A tryptophan on a strand, near a loop with three serines in a row, marks this site on a peptidase S26 domain-containing protein from a Planctomycetota bacterium. The binder is an antibody Fv.

Target sequence: MKAPAIRRLQVNLRRLSWAISLGAICYLAWRFESLTLPANGCSPLARFQVGQTLLTDSHPKIMAVGDALLFRAAGEIHLARVAALRGSDGLDSRTGGSALQTVDGDLGLWVLADNPRCPGRDSSSLGWIKGDDVCARVLFVWPW

Starting design: VH: EVQLLESGGGLVQPGGSLRLSCAASGFEISKYAMSWVRQAPGKGLEWVSAIFVTEGDTYYADSVKGRFTISRDNSKNTLYLQMNSLRAEDTAVYYCAKNKNALDYWGQGTLVTVSS VL: DIQMTQSPSSLSASVGDRVTITCRASQSISGRLNWYQQKPGKAPKLLIYAADYLQSGVPSRFSGSGSGTDFTLTISSLQPEDFATYYCQQNYPFPLITFGQGTKVEIK

In silico complex, binder last:
Amino acid sequence: MKAPAIRRLQVNLRRLSWAISLGAICYLAWRFESLTLPANGCSPLARFQVGQTLLTDSHPKIMAVGDALLFRAAGEIHLARVAALRGSDGLDSRTGGSALQTVDGDLGLWVLADNPRCPGRDSSSLGWIKGDDVCARVLFVWPW
Amino acid sequence: EVQLLESGGGLVQPGGSLRLSCAASGFEISKYAMSWVRQAPGKGLEWVSAIFVTEGDTYYADSVKGRFTISRDNSKNTLYLQMNSLRAEDTAVYYCAKNKNALDYWGQGTLVTVSS
Amino acid sequence: DIQMTQSPSSLSASVGDRVTITCRASQSISGRLNWYQQKPGKAPKLLIYAADYLQSGVPSRFSGSGSGTDFTLTISSLQPEDFATYYCQQNYPFPLITFGQGTKVEIK
């Protein structure tokens, strides 16, 4: 026969396990999102095909040259690749700055589309994109 | 239909000032980068200046830096180039151009002549 | 600053000839090279962007190739309306834009 203190400990441990699991699920849902490229559209980046599903980090902490991202500009969401970064030191990654930067509001991102059959908006007309305008970092294509 | 119409060119003495205008229609000037490109008589194309979508993103060729100022008025859908301290070597036809992936639309040009 | 050098500065060719114009950058420009055609008394017209992509409405006889520092514009079969001056243009490193000195194509 279990003592009342042992039963209370078992119930409390079960509640803690549930709370940790719920917290983990909420954190994953808050941070990661999927995006399916519309089949009747086109991709501004040649490495992605229409109909593919992209897994994204909607709260990226870091960004590197070569990363694909979603960003807001001119009232719309765009897909492009980071070609250059400019950190708080003002140094462009192409001329001496770091190619890996923390994403803060003052981070400068020079972003480029590379699929001419889908002329997406990029820095060639928009200029530097600010860290505040980054919506997500693309992690990988969902294999399914 | 995209159209760009330059105006404001003319004859001016060295050290003088002139403001070029480029009236745009068929697109919103606030949504694209815009450039000024000049061509001296019988010579090739020379990029002069650009203004990008984000506020304060302006750039100049070294030959005009500190003398020329690019700007735009989004309510008038018009691009400007303020040219100060003009020199004989600034004599050229000045084109405005819209940049999407490259300079895909150009105006007809306006002639600026700097001569005493 | 990146210098763009076109060759030749001028050429003469017959209708139907294959014409090749080269453009060399003083350092790598990552394929950010555009080609323009300019006829006398007219504004330039975009032909090719991003080294090898044809602008809408441009005849398929025009093609571009190259990477790094060396780029070419090819006209596979020269037509009478192709008499013009051709310019290459780079926009790398951002934000500066540099044009080549131009290549005048004359039809014999």
């Amino acid at each position: 026969m279990k003592a009342p203190a042992i039963r209370r400990l078992q119930v409390n441990l079960r509640r803690l396990s549930w709370a940790i699991s719920l917290g983990a699920i909420c954190y994953l849902a808050w941070r990661f999102e999927s995006l399916t490229l519309p089949a009747n559209g086109c991709s501004p980046l040649a490495r992605f095909q229409v109909g593919q599903t992209l897994l994204t980090d909607s709260h990226p902490k870091i960004m590197a040259v070569g990363d694909a991202l979603l960003f807001r500009a001119a009232g719309e969401i765009h897909l492009a690749r980071v070609a250059a970064l400019r950190g708080s030191d003002g140094l462009d990654s192409r001329t001496g700055g770091s190619a890996l930067q923390t994403v803060d509001g003052d981070l400068g991102l020079w972003v480029l589309a590379d699929n001419p059959r889908c002329p997406g908006r990029d820095s060639s007309s928009l200029g530097w994109i600010k860290g505040d305008d980054v919506c997500a970092r693309v992690l990988f294509v969902w294999p399914w | 239909e995209v159209q760009l119409l330059e105006s404001g060119g003319g004859l001016v003495q060295p050290g003088g000032s002139l403001r070029l205008s480029c009236a745009a229609s068929g697109f919103e000037i606030s949504k694209y980068a815009m450039s000024w490109v000049r061509q001296a008589p019988g010579k090739g194309l020379e990029w002069v200046s650009a203004i990008f979508v984000t506020e304060g993103d302006t750039y100049y060729a070294d030959s005009v830096k500190g003398r020329f100022t690019i700007s735009r008025d989004n309510s008038k859908n018009t691009l400007y180039l303020q040219m100060n301290s003009l020199r004989a070597e600034d004599t050229a036809v000045y084109y405005c151009a819209k940049n999407k992936n490259a300079l895909d639309y150009w105006g007809q040009g306006t002639l600026v002549t700097v001569s005493s | 600053d990146i210098q763009m050098t076109q060759s030749p500065s001028s050429l003469s060719a017959s209708v139907g000839d294959r014409v090749t114009i080269t453009c060399r950058a003083s350092q790598s420009i990552s394929g950010r090279l555009n080609w323009y055609q300019q006829k006398p008394g007219k504004a330039p017209k975009l032909l090719i962007y991003a080294a090898d992509y044809l602008q809408s409405g441009v005849p398929s006889r025009f093609s571009g190739s190259g990477s790094g520092t060396d780029f070419t514009l090819t006209i596979s079969s020269l037509q009478p309306e192709d008499f013009a001056t051709y310019y290459c243009q780079q926009n790398y490193p951002f934000p500066l834009i540099t044009f080549g000195q131009g290549t005048k194509v004359e039809i014999k």

All structures and binding effects here are computed predictions, not measurements. Binder residues carry HC (heavy chain) or LC (light chain), numbered sequentially along each chain, and unprefixed residues are the target's. Each step tests a mutation on the working design, the best so far.

How does HC asparagine 99 to arginine affect binding? It impairs predicted binding. In CDR-H3, the asparagine only grazes Ser124 and Ser125. With arginine the model finds no reliable pose, so the cause is uncertain, though a long, charged side chain may not fit here. The asparagine stays.

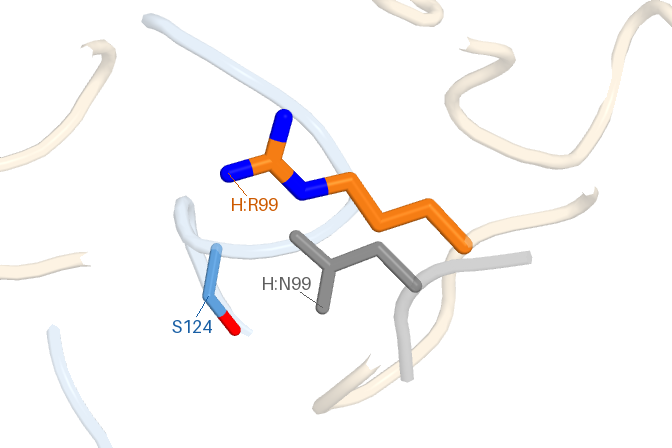
HC asparagine 99 to arginine near Ser124, with the old side chain gray, the new one orange and target residues blue. In every panel, a dashed line is a polar contact in that particular model; the discussion ignores those that don't recur across predictions.

True or false: LC tyrosine 49 to glutamine weakens binding? False, predicted binding strengthens, and the mutation is kept. This framework tyrosine lies against Pro116 and hydrogen-bonds to its backbone, whereas glutamine just brushes it. Elsewhere, HC Asn101 gains a hydrogen bond to Ser124 and LC Phe94 leaves Trp110. The local contacts do not explain the gain.

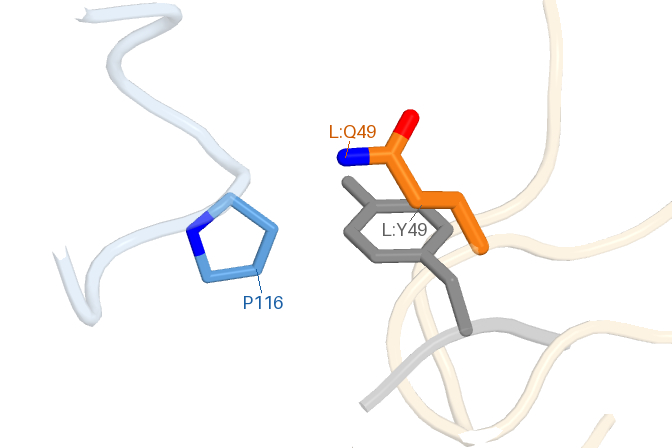
LC tyrosine 49 to glutamine, beside Pro116.

Imagine the working design with HC tyrosine 32 to threonine: how does its affinity compare? Predicted affinity is roughly unchanged. The CDR-H1 ring rests on Arg121, while the shorter threonine scarcely reaches Arg121 or Ser125, suggesting that this packing contributes little. Tyrosine is retained.

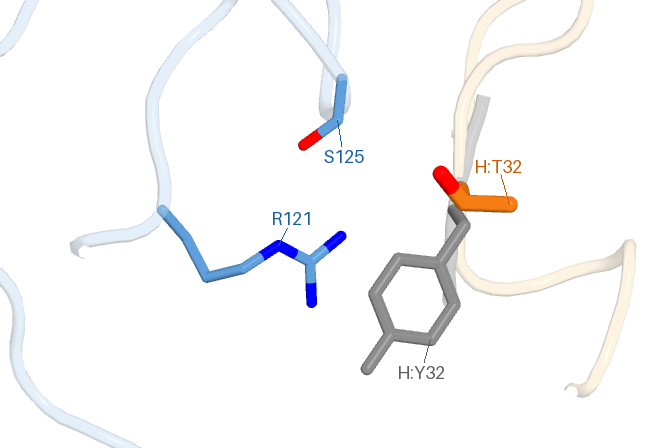
HC tyrosine 32 to threonine, with Arg121 and Ser125.

Does HC threonine 54 to isoleucine loosen or tighten the grip? It tightens the modelled grip and joins the working design. In CDR-H2, isoleucine gives up threonine's hydrogen bonds to the backbone of Leu126 and Trp128, but keeps the backbone-to-backbone bond with Leu126 and packs against that leucine. HC Glu55 gains a salt bridge with Arg86, while HC Asp57 loses its bond to the Trp128 backbone. A nonpolar side chain seems to suit this nonpolar neighbour.

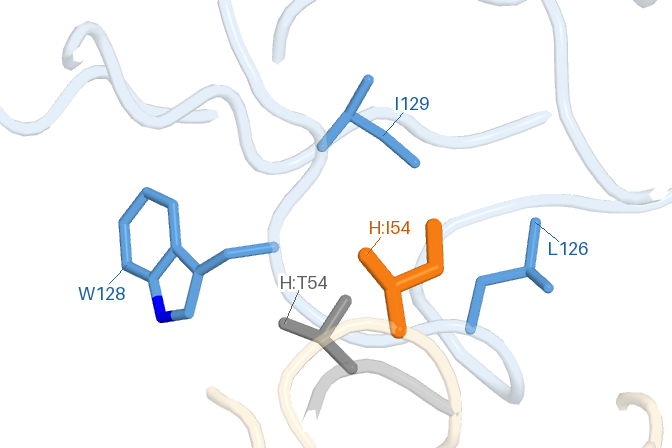
HC threonine 54 to isoleucine, with Leu126, Trp128 and Ile129.

What is the expected effect of HC phenylalanine 52 to tyrosine? It is expected to enhance binding, and is carried forward. Both CDR-H2 rings lie against Trp110, Leu126 and Gly127, but tyrosine drops the packing on Ser124 and Ser125. New contacts include HC Ile54 against Lys130 and a backbone hydrogen bond between LC Phe94 and Arg94, while losses include the salt bridge from LC Arg32 to Asp122. The added hydroxyl shows no bond to the target, so the benefit may come from a resettled interface.

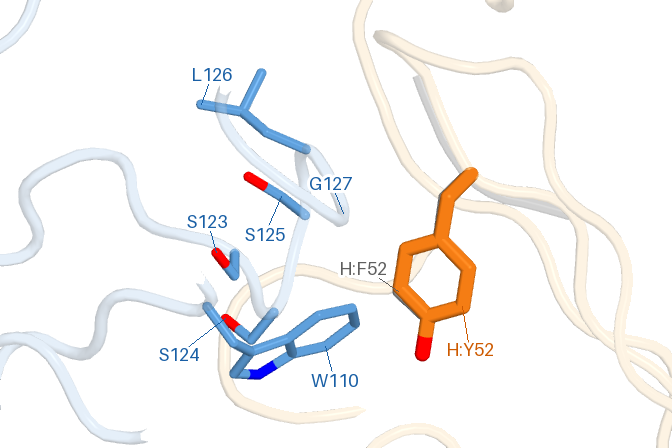
HC phenylalanine 52 to tyrosine, with Trp110 and the stretch from Ser123 to Gly127.

Would HC alanine 33 to glycine be a setback? Yes, predicted binding worsens greatly, so alanine stays. Glycine preserves this CDR-H1 position's backbone hydrogen bond with Ser125 but loses the packing against it. HC Tyr52 picks up Ser124 and Ser125, while HC Asn101 loses a bond to Ser124. The methyl group probably fills a small space, and glycine's flexibility may also loosen the loop.

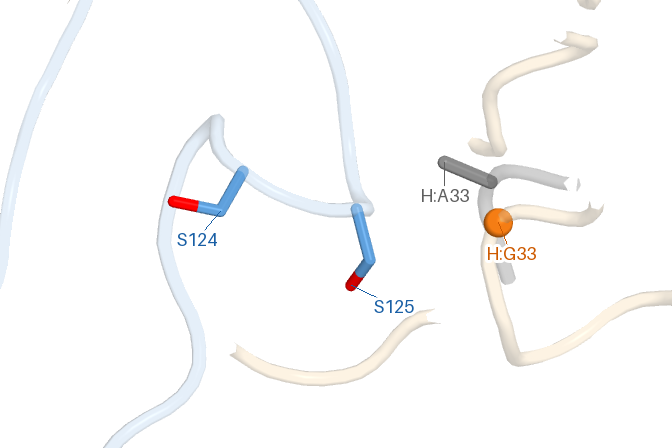
HC alanine 33 to glycine, beside Ser124 and Ser125.

What does LC aspartate 52 to glutamate do to binding? Predicted binding is impaired, and the mutation is dropped. The CDR-L2 aspartate sits at the edge of Arg117's reach, while the longer glutamate lies against Pro116. A carboxylate may be a poor partner for a nonpolar ring, but the contacts leave the cause open.

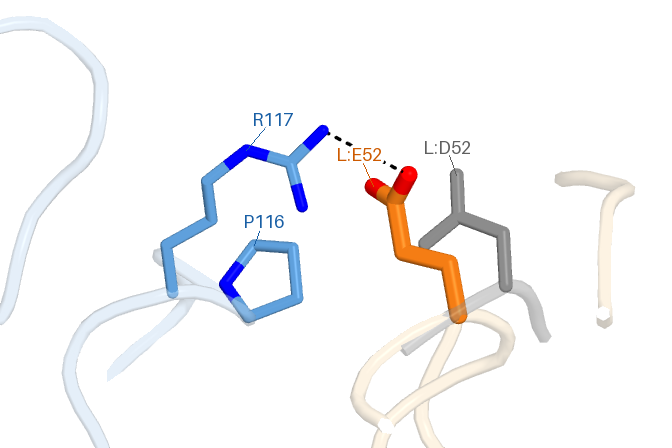
LC aspartate 52 to glutamate, with Pro116 and Arg117.

True or false: LC tyrosine 92 to asparagine makes a weaker binder? False, predicted binding barely shifts. The CDR-L3 tyrosine leans on Leu112, and asparagine makes no lasting contact with the target. In this working design, the ring appears dispensable. With nothing gained, tyrosine remains.

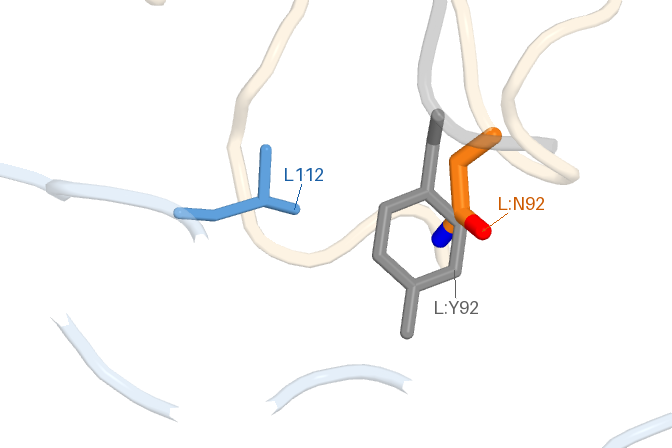
LC tyrosine 92 to asparagine, beside Leu112.

Suppose the only change is HC tyrosine 52 to threonine: how does affinity compare? Predicted affinity is far lower, and tyrosine is kept. Its ring spans Trp110, Leu126 and Gly127, whereas the threonine variant cannot be placed with confidence. Since phenylalanine also covers this patch, a broad aromatic face is probably what the position needs.

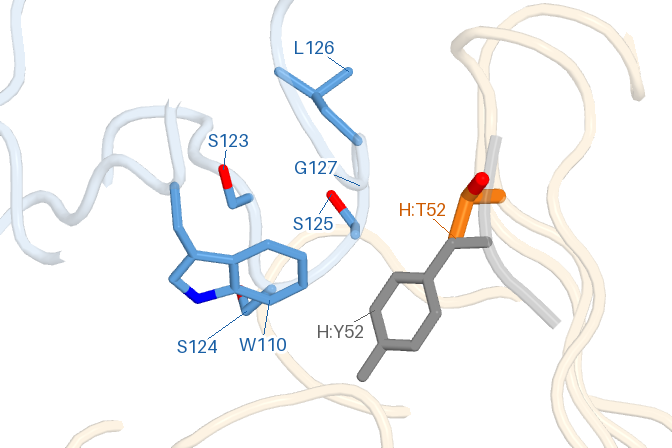
HC tyrosine 52 to threonine, with Trp110 and Ser123 through Gly127.

Does LC leucine 96 to proline weaken or strengthen the hold? It strengthens the computed hold and enters the working design. The CDR-L3 leucine has no persistent target contact, and proline merely skims Arg94. Farther away, HC Glu55 gains packing and a salt bridge with Lys130, and HC Asp57 pairs with Arg86, though LC Phe94 leaves Leu112. Proline restricts the backbone, so it may act indirectly by shaping the loop.

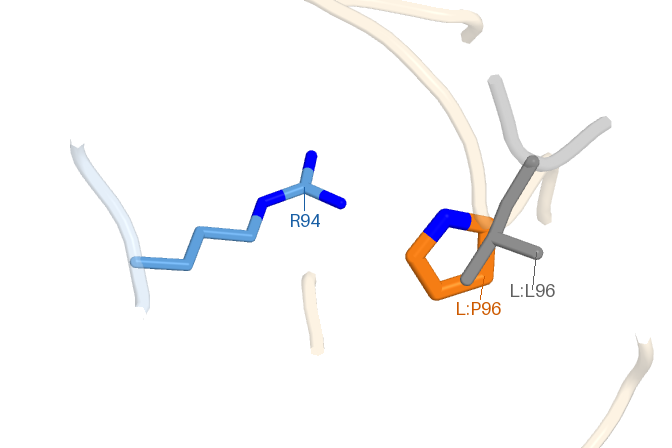
LC leucine 96 to proline, near Arg94.

With that proline in place, what should we expect from LC tyrosine 92 to asparagine? It is expected to diminish binding sharply, and is rejected. Tyrosine now makes a backbone hydrogen bond with Arg94 as well as leaning on Leu112, and asparagine holds neither contact. The bond between LC Phe94 and Arg94 also goes, as does the salt bridge from HC Glu55 to Lys130. This mutation was neutral earlier, so the proline-containing loop seems to depend more on the tyrosine.

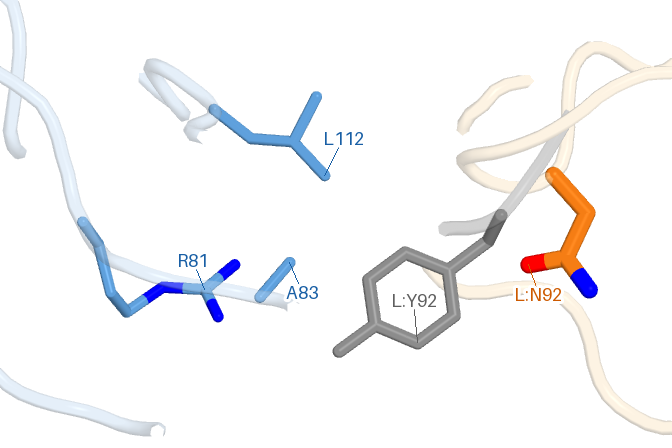
LC tyrosine 92 to asparagine, with Arg81, Ala83 and Leu112.

Would HC alanine 33 to glycine set the current working design back? Yes, modelled binding falls steeply, and alanine stays. This time both the packing and the backbone bond with Ser125 disappear. HC Asn99 gains a bond to Ser124, but HC Lys100 loses one, and the salt bridge from HC Glu55 to Lys130 breaks. Both glycine variants lose the methyl's contact, which supports its importance.

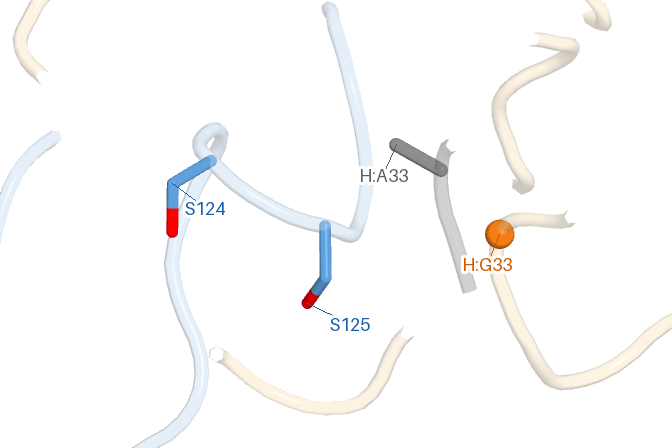
HC alanine 33 to glycine, with Ser124 and Ser125.

How does HC tyrosine 32 to threonine fare in this background? Predicted binding is essentially unchanged. Packing on Arg121 again gives way to glancing contact with Arg121 and Ser125, and HC Lys100 loses its backbone bond to Ser124. The position appears tolerant, and tyrosine stays.

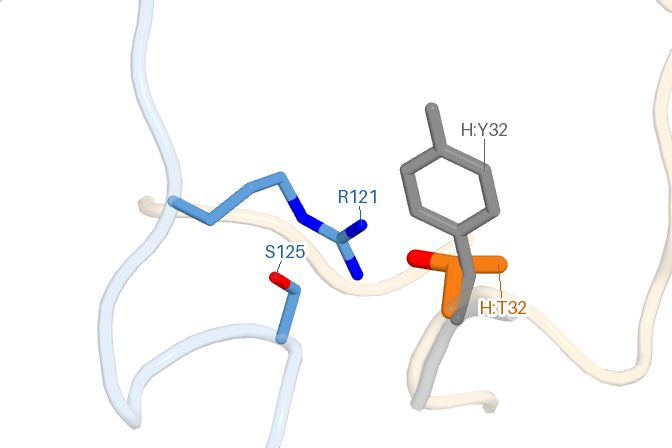
HC tyrosine 32 to threonine, near Arg121 and Ser125.

True or false: HC aspartate 57 to glutamate weakens binding? False, predicted binding hardly moves, so aspartate is retained. Either CDR-H2 acid forms a salt bridge with Arg86, whose long, flexible side chain can probably accommodate both lengths.

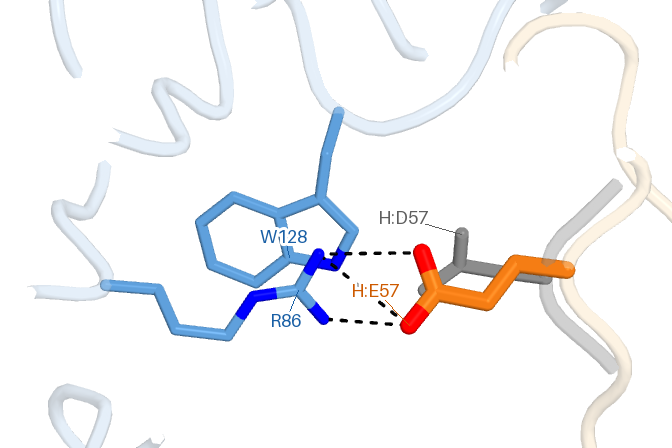
HC aspartate 57 to glutamate, with Arg86 and Trp128.

The best design overall carries LC tyrosine 49 to glutamine, HC threonine 54 to isoleucine, HC phenylalanine 52 to tyrosine and LC leucine 96 to proline. It is predicted to bind far better than the start, with a confidently modelled interface.

Final design: VH: EVQLLESGGGLVQPGGSLRLSCAASGFEISKYAMSWVRQAPGKGLEWVSAIYVIEGDTYYADSVKGRFTISRDNSKNTLYLQMNSLRAEDTAVYYCAKNKNALDYWGQGTLVTVSS VL: DIQMTQSPSSLSASVGDRVTITCRASQSISGRLNWYQQKPGKAPKLLIQAADYLQSGVPSRFSGSGSGTDFTLTISSLQPEDFATYYCQQNYPFPPITFGQGTKVEIK

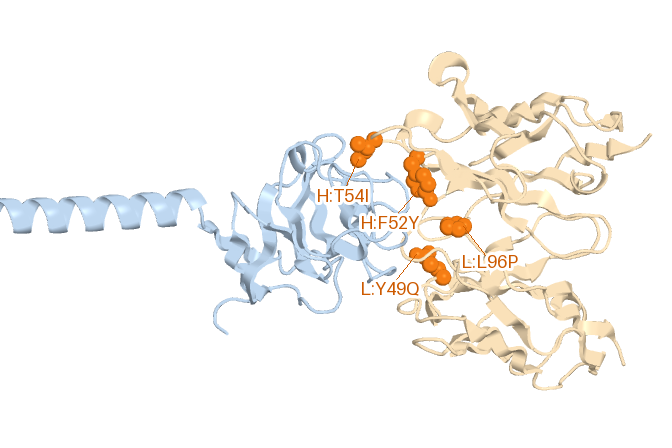
The final complex, with the target pale blue, the binder pale orange and side chains that differ from the start as orange spheres.

The predictions favor a close fit along the target loop from Ser124 to Lys130: alanine at HC 33 against Ser125, an aromatic ring at HC 52 (tyrosine over phenylalanine) across Trp110, Leu126 and Gly127, and nonpolar isoleucine at HC 54 against Leu126 and Ile129. Backbone hydrogen bonds from HC 33, 53 and 54 secure this stretch. Acids at HC 55 and 57 meet Arg86, with HC Glu55 also reaching Lys130.

On the light chain, the predictions favor glutamine over tyrosine at LC 49, and proline at LC 96 together with tyrosine at LC 92 against Leu112. LC Phe94 covers a broad patch including Arg94, Trp110 and Trp128, though it was never varied. HC 32 tolerates threonine, and HC 57 takes either acid. The changes to avoid, by these predictions, are glycine at HC 33, threonine at HC 52, arginine at HC 99, glutamate at LC 52 and, once LC Pro96 is present, asparagine at LC 92.